The target is a STAS domain-containing protein from Nitrospirota.

Target sequence: MEITNISNSEVTIEGHIKTIEDYQKIKQALNAIIVDGQKKITINIPQSLTMTSSVIGYLLKLVFENKIDLSIMVKDEKLLNLLDVLNLVAVFKVKKM

Starting minibinder sequence: NEFTIDEVLEKFNEEIKEAIEAAREGKEEDLDDLADILFFLDILFALVKNAKSRRARRAIARFHKRGYRELEEYLNQ

A model of the two together, with the target as the first chain:
Amino acid sequence: MEITNISNSEVTIEGHIKTIEDYQKIKQALNAIIVDGQKKITINIPQSLTMTSSVIGYLLKLVFENKIDLSIMVKDEKLLNLLDVLNLVAVFKVKKM
Amino acid sequence: NEFTIDEVLEKFNEEIKEAIEAAREGKEEDLDDLADILFFLDILFALVKNAKSRRARRAIARFHKRGYRELEEYLNQ
Repeated sequence: MEITNISNSEVTIEGHIKTIEDYQKIKQALNAIIVDGQKKITINIPQSLTMTSSVIGYLLKLVFENKIDLSIMVKDEKLLNLLDVLNLVAVFKVKKM
Repeated sequence: NEFTIDEVLEKFNEEIKEAIEAAREGKEEDLDDLADILFFLDILFALVKNAKSRRARRAIARFHKRGYRELEEYLNQ
């Protein structure tokens, strides 16, 4: 899994979100954006079929603790469905790519 | 093919167990993982309240109770 900064407030997560190392990379990349002072973050997820509970927990913390305006763009229908069954589409402002 | 709520929550239960096992091995970064999972469980009750179906609400409620029990057992040792 690799993360590419598109702008000061937008990243693309390439590959699949599966491991603790993946969670740590995501946390490191997004923490850097927050430390830079951004209040809005866009995350593009073009391939991952899933998202781990630790990543979801971290993103929820960004929304509710850090007051980040989060938007997540997903391509895969399985990931969209996962977020939908957890009732997270509105919270993460999820849109289909 | 789509995930059912039960399949998603069973996957998460396995992830919680793995995170607890890793934390018992004493790695500092695994404690951050558990803290984020705990935050997810704290909010899960609000997610249950807004779930689309009775089946989903019941499944999420069972998962919330199970996940909290396992984390509380770890935190209280």

All structures and binding effects described here are computed predictions, not measurements.

The first variant combines K11E, F12L and D36Y. In binder helix 1, K11 touches the target's T50, and F12 its S53, I56 and L86. In helix 2, D36 hydrogen-bonds to the target's Y23 and forms a salt bridge with K61. The predicted interface is much less stable, and the parent sequence stays. No reliable complex emerges. Losing the salt bridge could contribute, but the three effects cannot be separated.

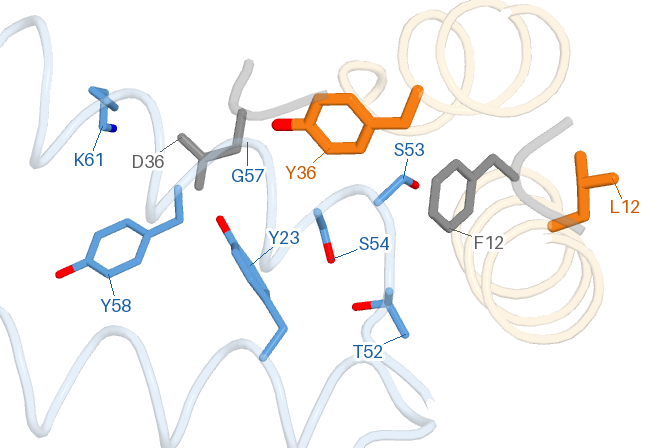
D36Y and F12L, overlaid on the parent pose near the target's Y23, S53 and K61, with old side chains gray, new ones orange and target residues blue. These views use one predicted model apiece and draw its polar contacts as dashes; the discussion ignores those that don't recur across predictions.

Next come D30Y, D33N and N50L. The binder's loop residue D30 grazes the target's I20, D33 in helix 2 touches Y23 and hydrogen-bonds to S54, and N50 has no lasting contact. Modelled with the target, this variant seems a far weaker binder and is dropped. Its placement is too uncertain to show which mutation is responsible.

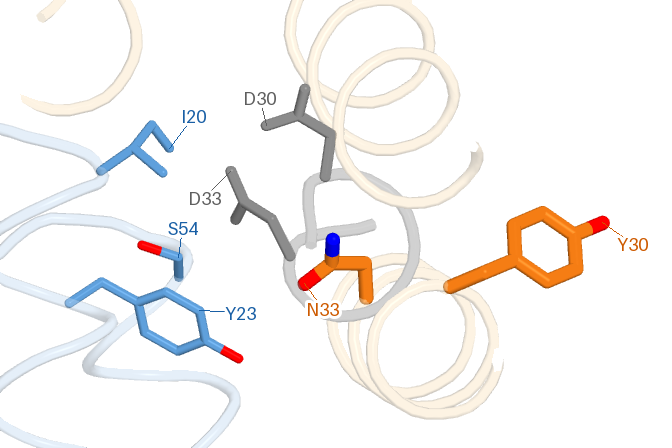
D33N and D30Y near the target's I20, Y23 and S54.

F3H changes an N-terminal loop residue that lies against the target's T50, K78 and L82 and hydrogen-bonds through its backbone to N81. Bearing this mutation, the binder is predicted to bind more strongly and becomes the parent sequence. Histidine keeps the N81 bond and adds one to the target's K78 backbone, so a polar side chain may suit this spot. The binder also repositions, with its D33 forming salt bridges to K27 and K61.

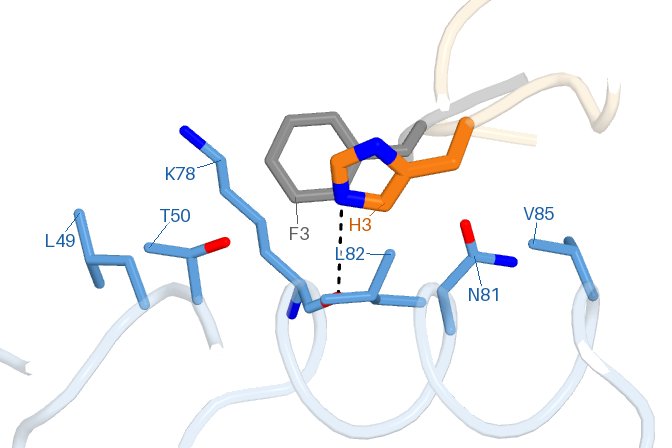
F3H near the target's T50, K78, N81 and L82.

E2D, L9Y and F40Y follow. The binder's E2 and L9 only brush the target's N81 and L86, respectively, while F40 in helix 2 rests against L60, K61 and F64. With these mutations, the modelled binder holds the target less firmly, so they are discarded. Y40 keeps the same neighbours, D2 grazes K78 and Y9 makes no regular contact. Binder helix 3 loses contact with the target's F64 and E65, which may explain the decline.

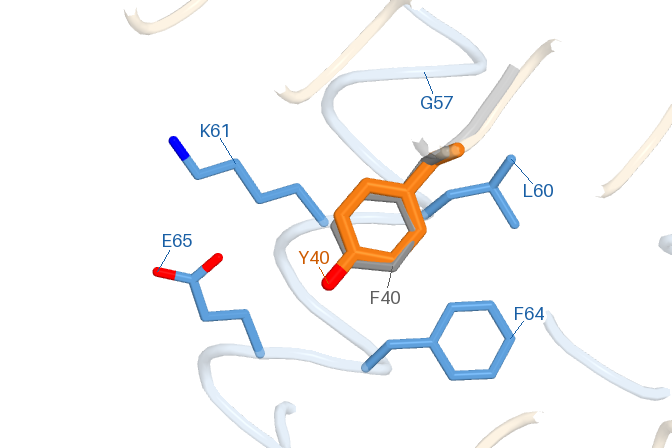
F40Y near the target's L60, K61 and F64.

The next variant carries E29R, D33A and F39Y. In the parent, loop residue E29 and helix 2 residue F39 make no consistent contact, while D33 pairs with the target's K27 and K61. Binding is predicted to be better, and all three carry forward. In a shifted pose, R29 forms a salt bridge with the target's E21, A33 sits against Y23, and Y39 covers L60, K61 and E65. The binder's D32 takes over K27, which may make the charge at 33 dispensable.

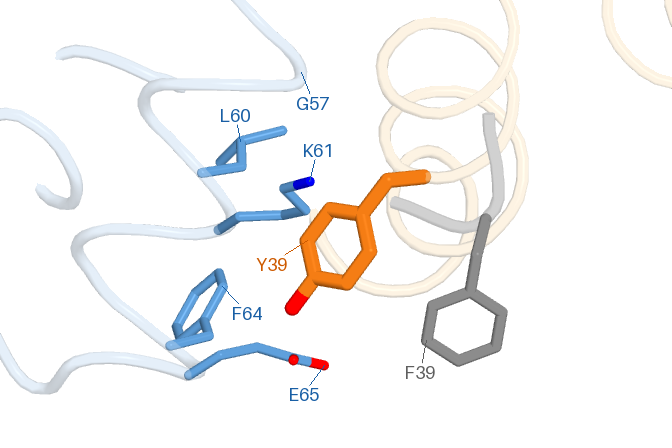
F39Y near the target's L60, K61 and E65.

E15Y replaces a helix 1 glutamate that touches the target's T52 and hydrogen-bonds to both the backbone and side chain of S53. The computed interface is far less stable, and the parent sequence is retained. Tyrosine touches S53 and L86 without those bonds, and as the binder moves, its I5 and V8 lose hydrophobic contacts. The ring seems a poor substitute for a carboxylate here.

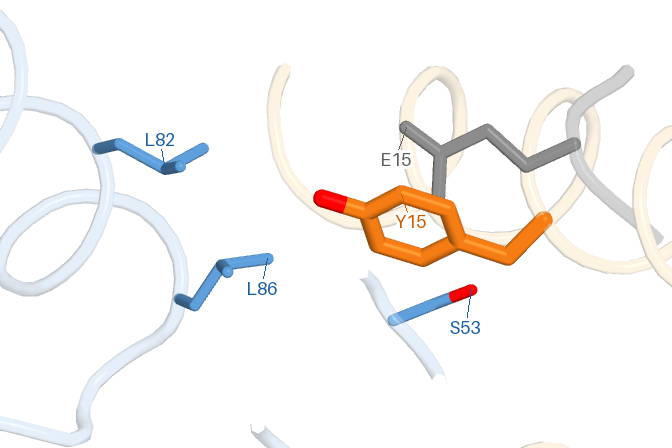
E15Y near the target's S53, L82 and L86, with the parent overlaid on the new pose.

E2R, F12K and A23G are tried together. The binder's E2 touches the target's N81, F12 rests on S53, I56 and L86, and A23 in helix 1 makes no lasting contact. In the model this variant appears a stronger binder, and it becomes the parent sequence. R2 stays against N81, K12 hydrogen-bonds to the target's M51 backbone, and the binder's D30 gains a bond to Q24. Lysine's reach to a backbone carbonyl may offset the lost aromatic packing, though its share is not isolated.

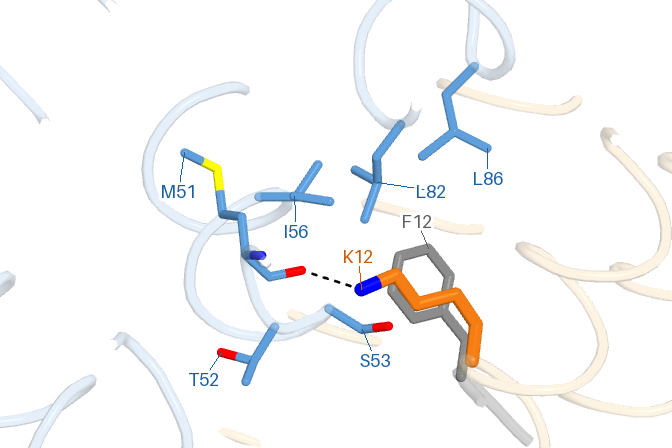
F12K near the target's M51, S53, I56 and L86.

I5L, D30Y and L47R come next. The binder's I5 in helix 1 contacts the target's V85, D30 touches I20 and bonds to Q24, and L47 in helix 2 skims V91. Bearing these mutations, the binder is expected to bind much less strongly, and none is kept. The pose changes: L5 leaves V85, Y30 loses the Q24 bond, and R47 only brushes the region around N87. Binder residues 2 and 3 also release N81, so the cost may be spread over several sites.

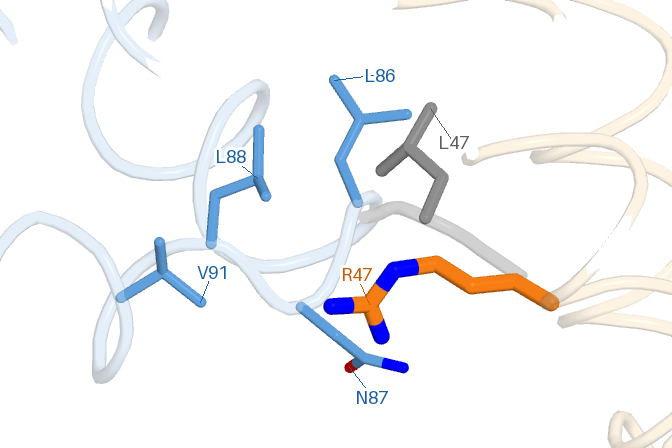
L47R near the target's L86, N87, L88 and V91, with the parent overlaid on the new pose.

D36N, I37V and Y39F all fall in helix 2. D36 bonds to the target's Y23 and K61, I37 touches S53 and S54, and Y39 hydrogen-bonds to E65. With these mutations, the predicted hold on the target is far looser, and the parent stays. No dependable complex forms. The variant removes a charge, a methylene group and a hydroxyl at once. Because earlier designs dock with F39, the first two are the likelier suspects.

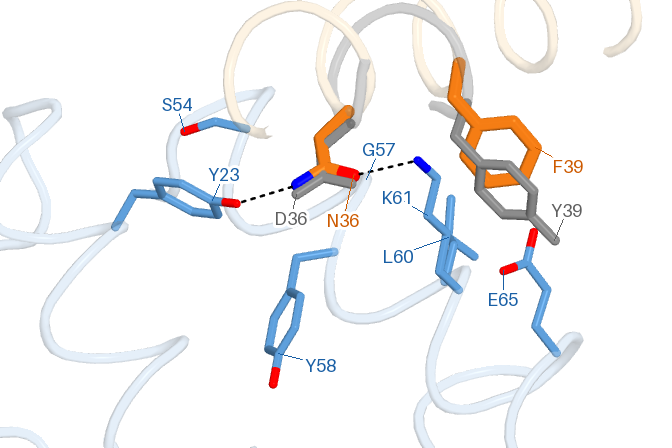
D36N and Y39F near the target's Y23, K61 and E65.

D30Y is now made alone, replacing the loop aspartate that touches the target's I20 and bonds to Q24. Binding is predicted to be far poorer, and the mutation is rejected. The model cannot place the binder with confidence. Added bulk or the lost carboxylate may be the cause, and this mutation could also account for the two earlier losses that include it.

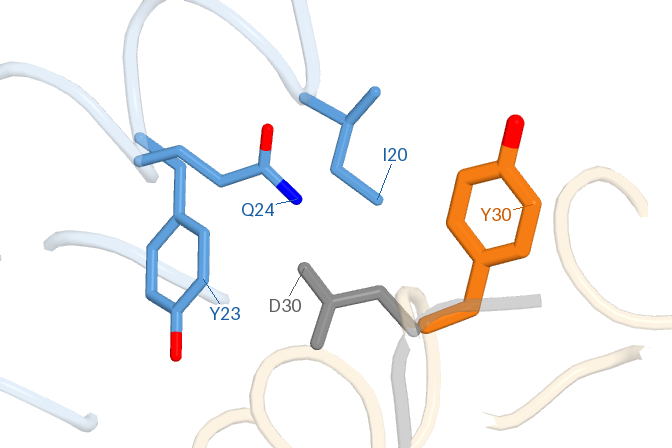
D30Y near the target's I20, Y23 and Q24.

Another variant joins I5V, E15D and D36N. The binder's I5 meets the target's V85, E15 bonds to S53, and D36 bonds to Y23 and K61. The modelled interface is much less stable, leaving the parent sequence in place. No clear binding mode remains. Aspartate at 15 may be too short to reach S53, and asparagine at 36 cannot form a salt bridge, but neither is tested alone.

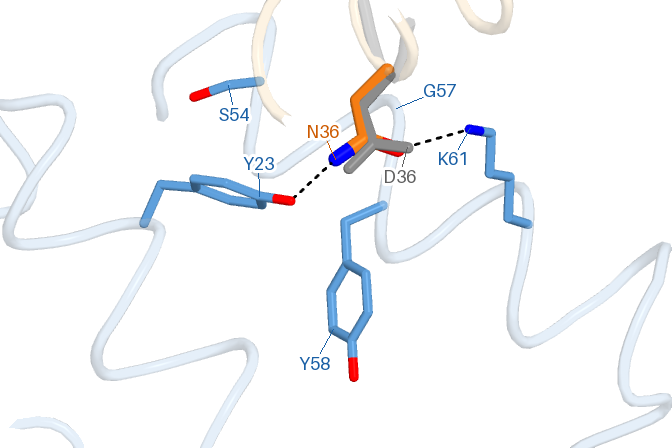
D36N near the target's Y23, Y58 and K61.

K12D, E28W and I43R follow. The binder's K12 bonds to the target's M51 backbone, loop residue E28 grazes I20, and I43 in helix 2 nestles against L60 and F64. In the prediction this variant seems a much weaker binder, and it is set aside. Its position on the target is unresolved. Aspartate cannot replace lysine as a hydrogen-bond donor, and arginine brings charge to a hydrophobic patch, so either could be costly.

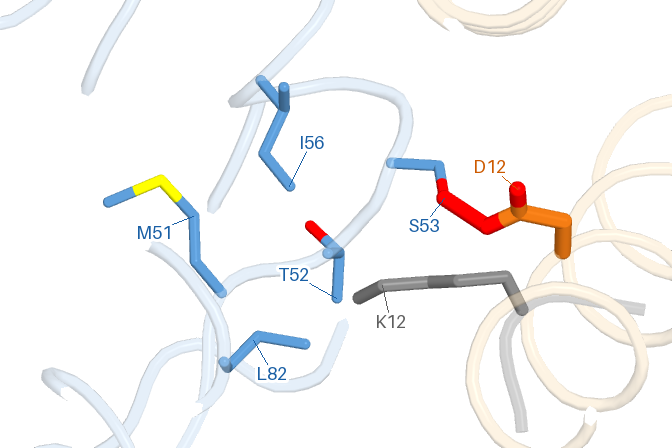
K12D near the target's M51, T52 and S53.

The next mutations are H3K, L31E and L47R. The binder's H3 bonds through its backbone to the target's N81, L31 in helix 2 has no regular contact, and L47 skims V91. Bearing all three, the binder is predicted to bind more strongly and becomes the parent sequence. K3 preserves the backbone bond, and E31 stays off the target. R47 hydrogen-bonds to the target's N87 backbone, and the binder's N50 also bonds to N87. These bonds may explain the gain, and the earlier loss with L47R probably reflects its companion mutations.

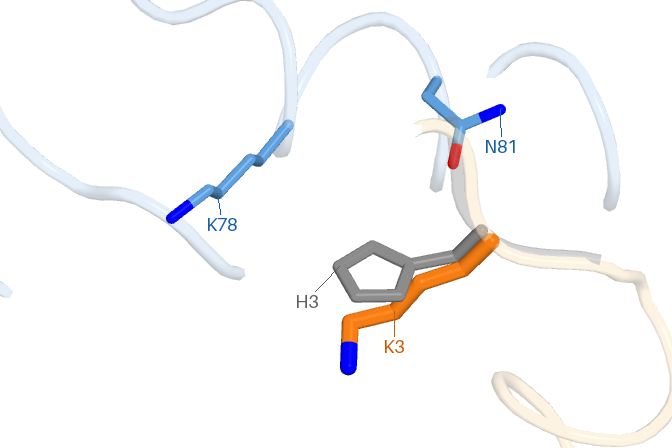
H3K near the target's K78 and N81.

F40L, R47N and N50P alter helix 2. F40 now lies against the target's S53, I56 and L86, while R47 and N50 bond to N87. With these mutations, the binder is expected to hold the target far less firmly, and they are not retained. L40 no longer reaches L86, and neither N47 nor P50 engages the target. Shorter side chains and a proline that can disrupt the helix are all plausible causes.

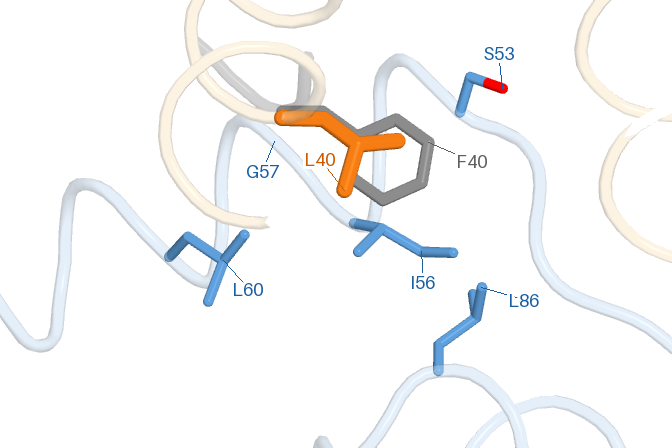
F40L near the target's S53, I56 and L86.

Y68S changes a helix 3 residue with no lasting target contact in the parent. Binding is predicted to be better, and the variant becomes the parent sequence. Serine also stays off the target, and the only new contact is the binder's N50 settling against N87. The contacts do not explain the gain well, so the effect may be indirect.

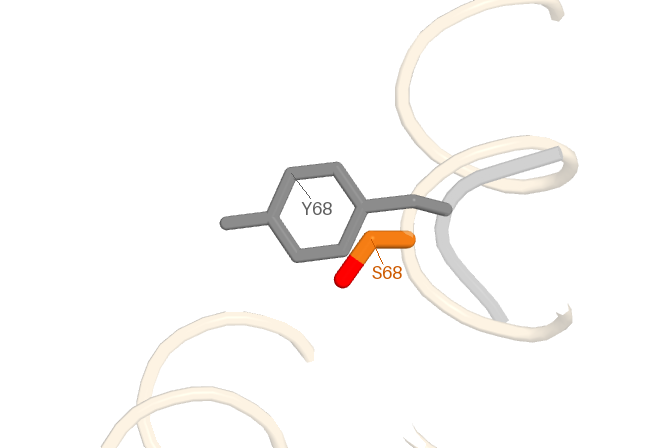
Y68S, with no target residue near enough to draw.

E15Q swaps the glutamate bonded to the target's S53 for its neutral amide. The predicted interface is much less stable, and the parent sequence stands. No trustworthy complex is obtained. Glutamine has nearly the same size and reach, which suggests that the carboxylate itself matters. Together with the tyrosine and aspartate variants, this points to a need for both charge and length.

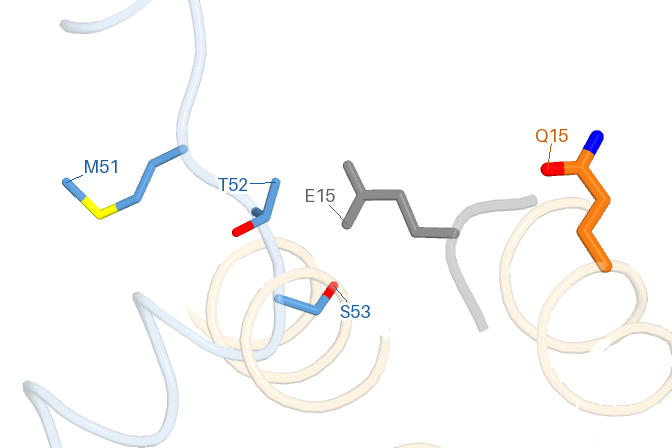
E15Q, overlaid on the parent pose near the target's M51, T52 and S53.

The best design overall is the Y68S variant, with a confidently modelled interface and far better predicted binding than the start. It carries E2R, F3K, F12K, A23G, E29R, L31E, D33A, F39Y, L47R and Y68S.

Final sequence: NRKTIDEVLEKKNEEIKEAIEAGREGKERDEDALADILYFLDILFARVKNAKSRRARRAIARFHKRGSRELEEYLNQ

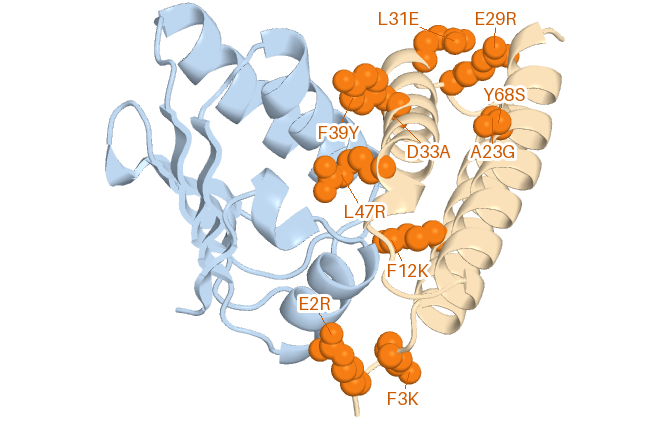
The whole final complex, with the target pale blue, the binder pale orange and side chains that differ from the start as orange spheres.

The predictions favor a binder with precisely placed carboxylates: E15 at the target's S53, D30 at Q24, and D36 at Y23 and K61, supported by D32 at K27. Single mutations back the first two, while the case for D36 rests on combined changes. They also favor hydrophobic side chains at binder positions 5, 8, 37, 40, 43 and 44, covering the target's surface around I56, L60, F64, V85 and L86. A small alanine at 33 fits against Y23, and tyrosine at 39 both packs and bonds to E65. Long basic side chains at 12 and 47 reach the target's backbone at M51 and N87, while position 3 bonds to N81 through its own backbone.

The models argue most clearly against neutralizing E15 or putting tyrosine at 30. On evidence from combined mutations only, they also disfavor shortening E15, removing the charge at 36, an acid at 12, a charge at 43, replacing F40, and proline at 50.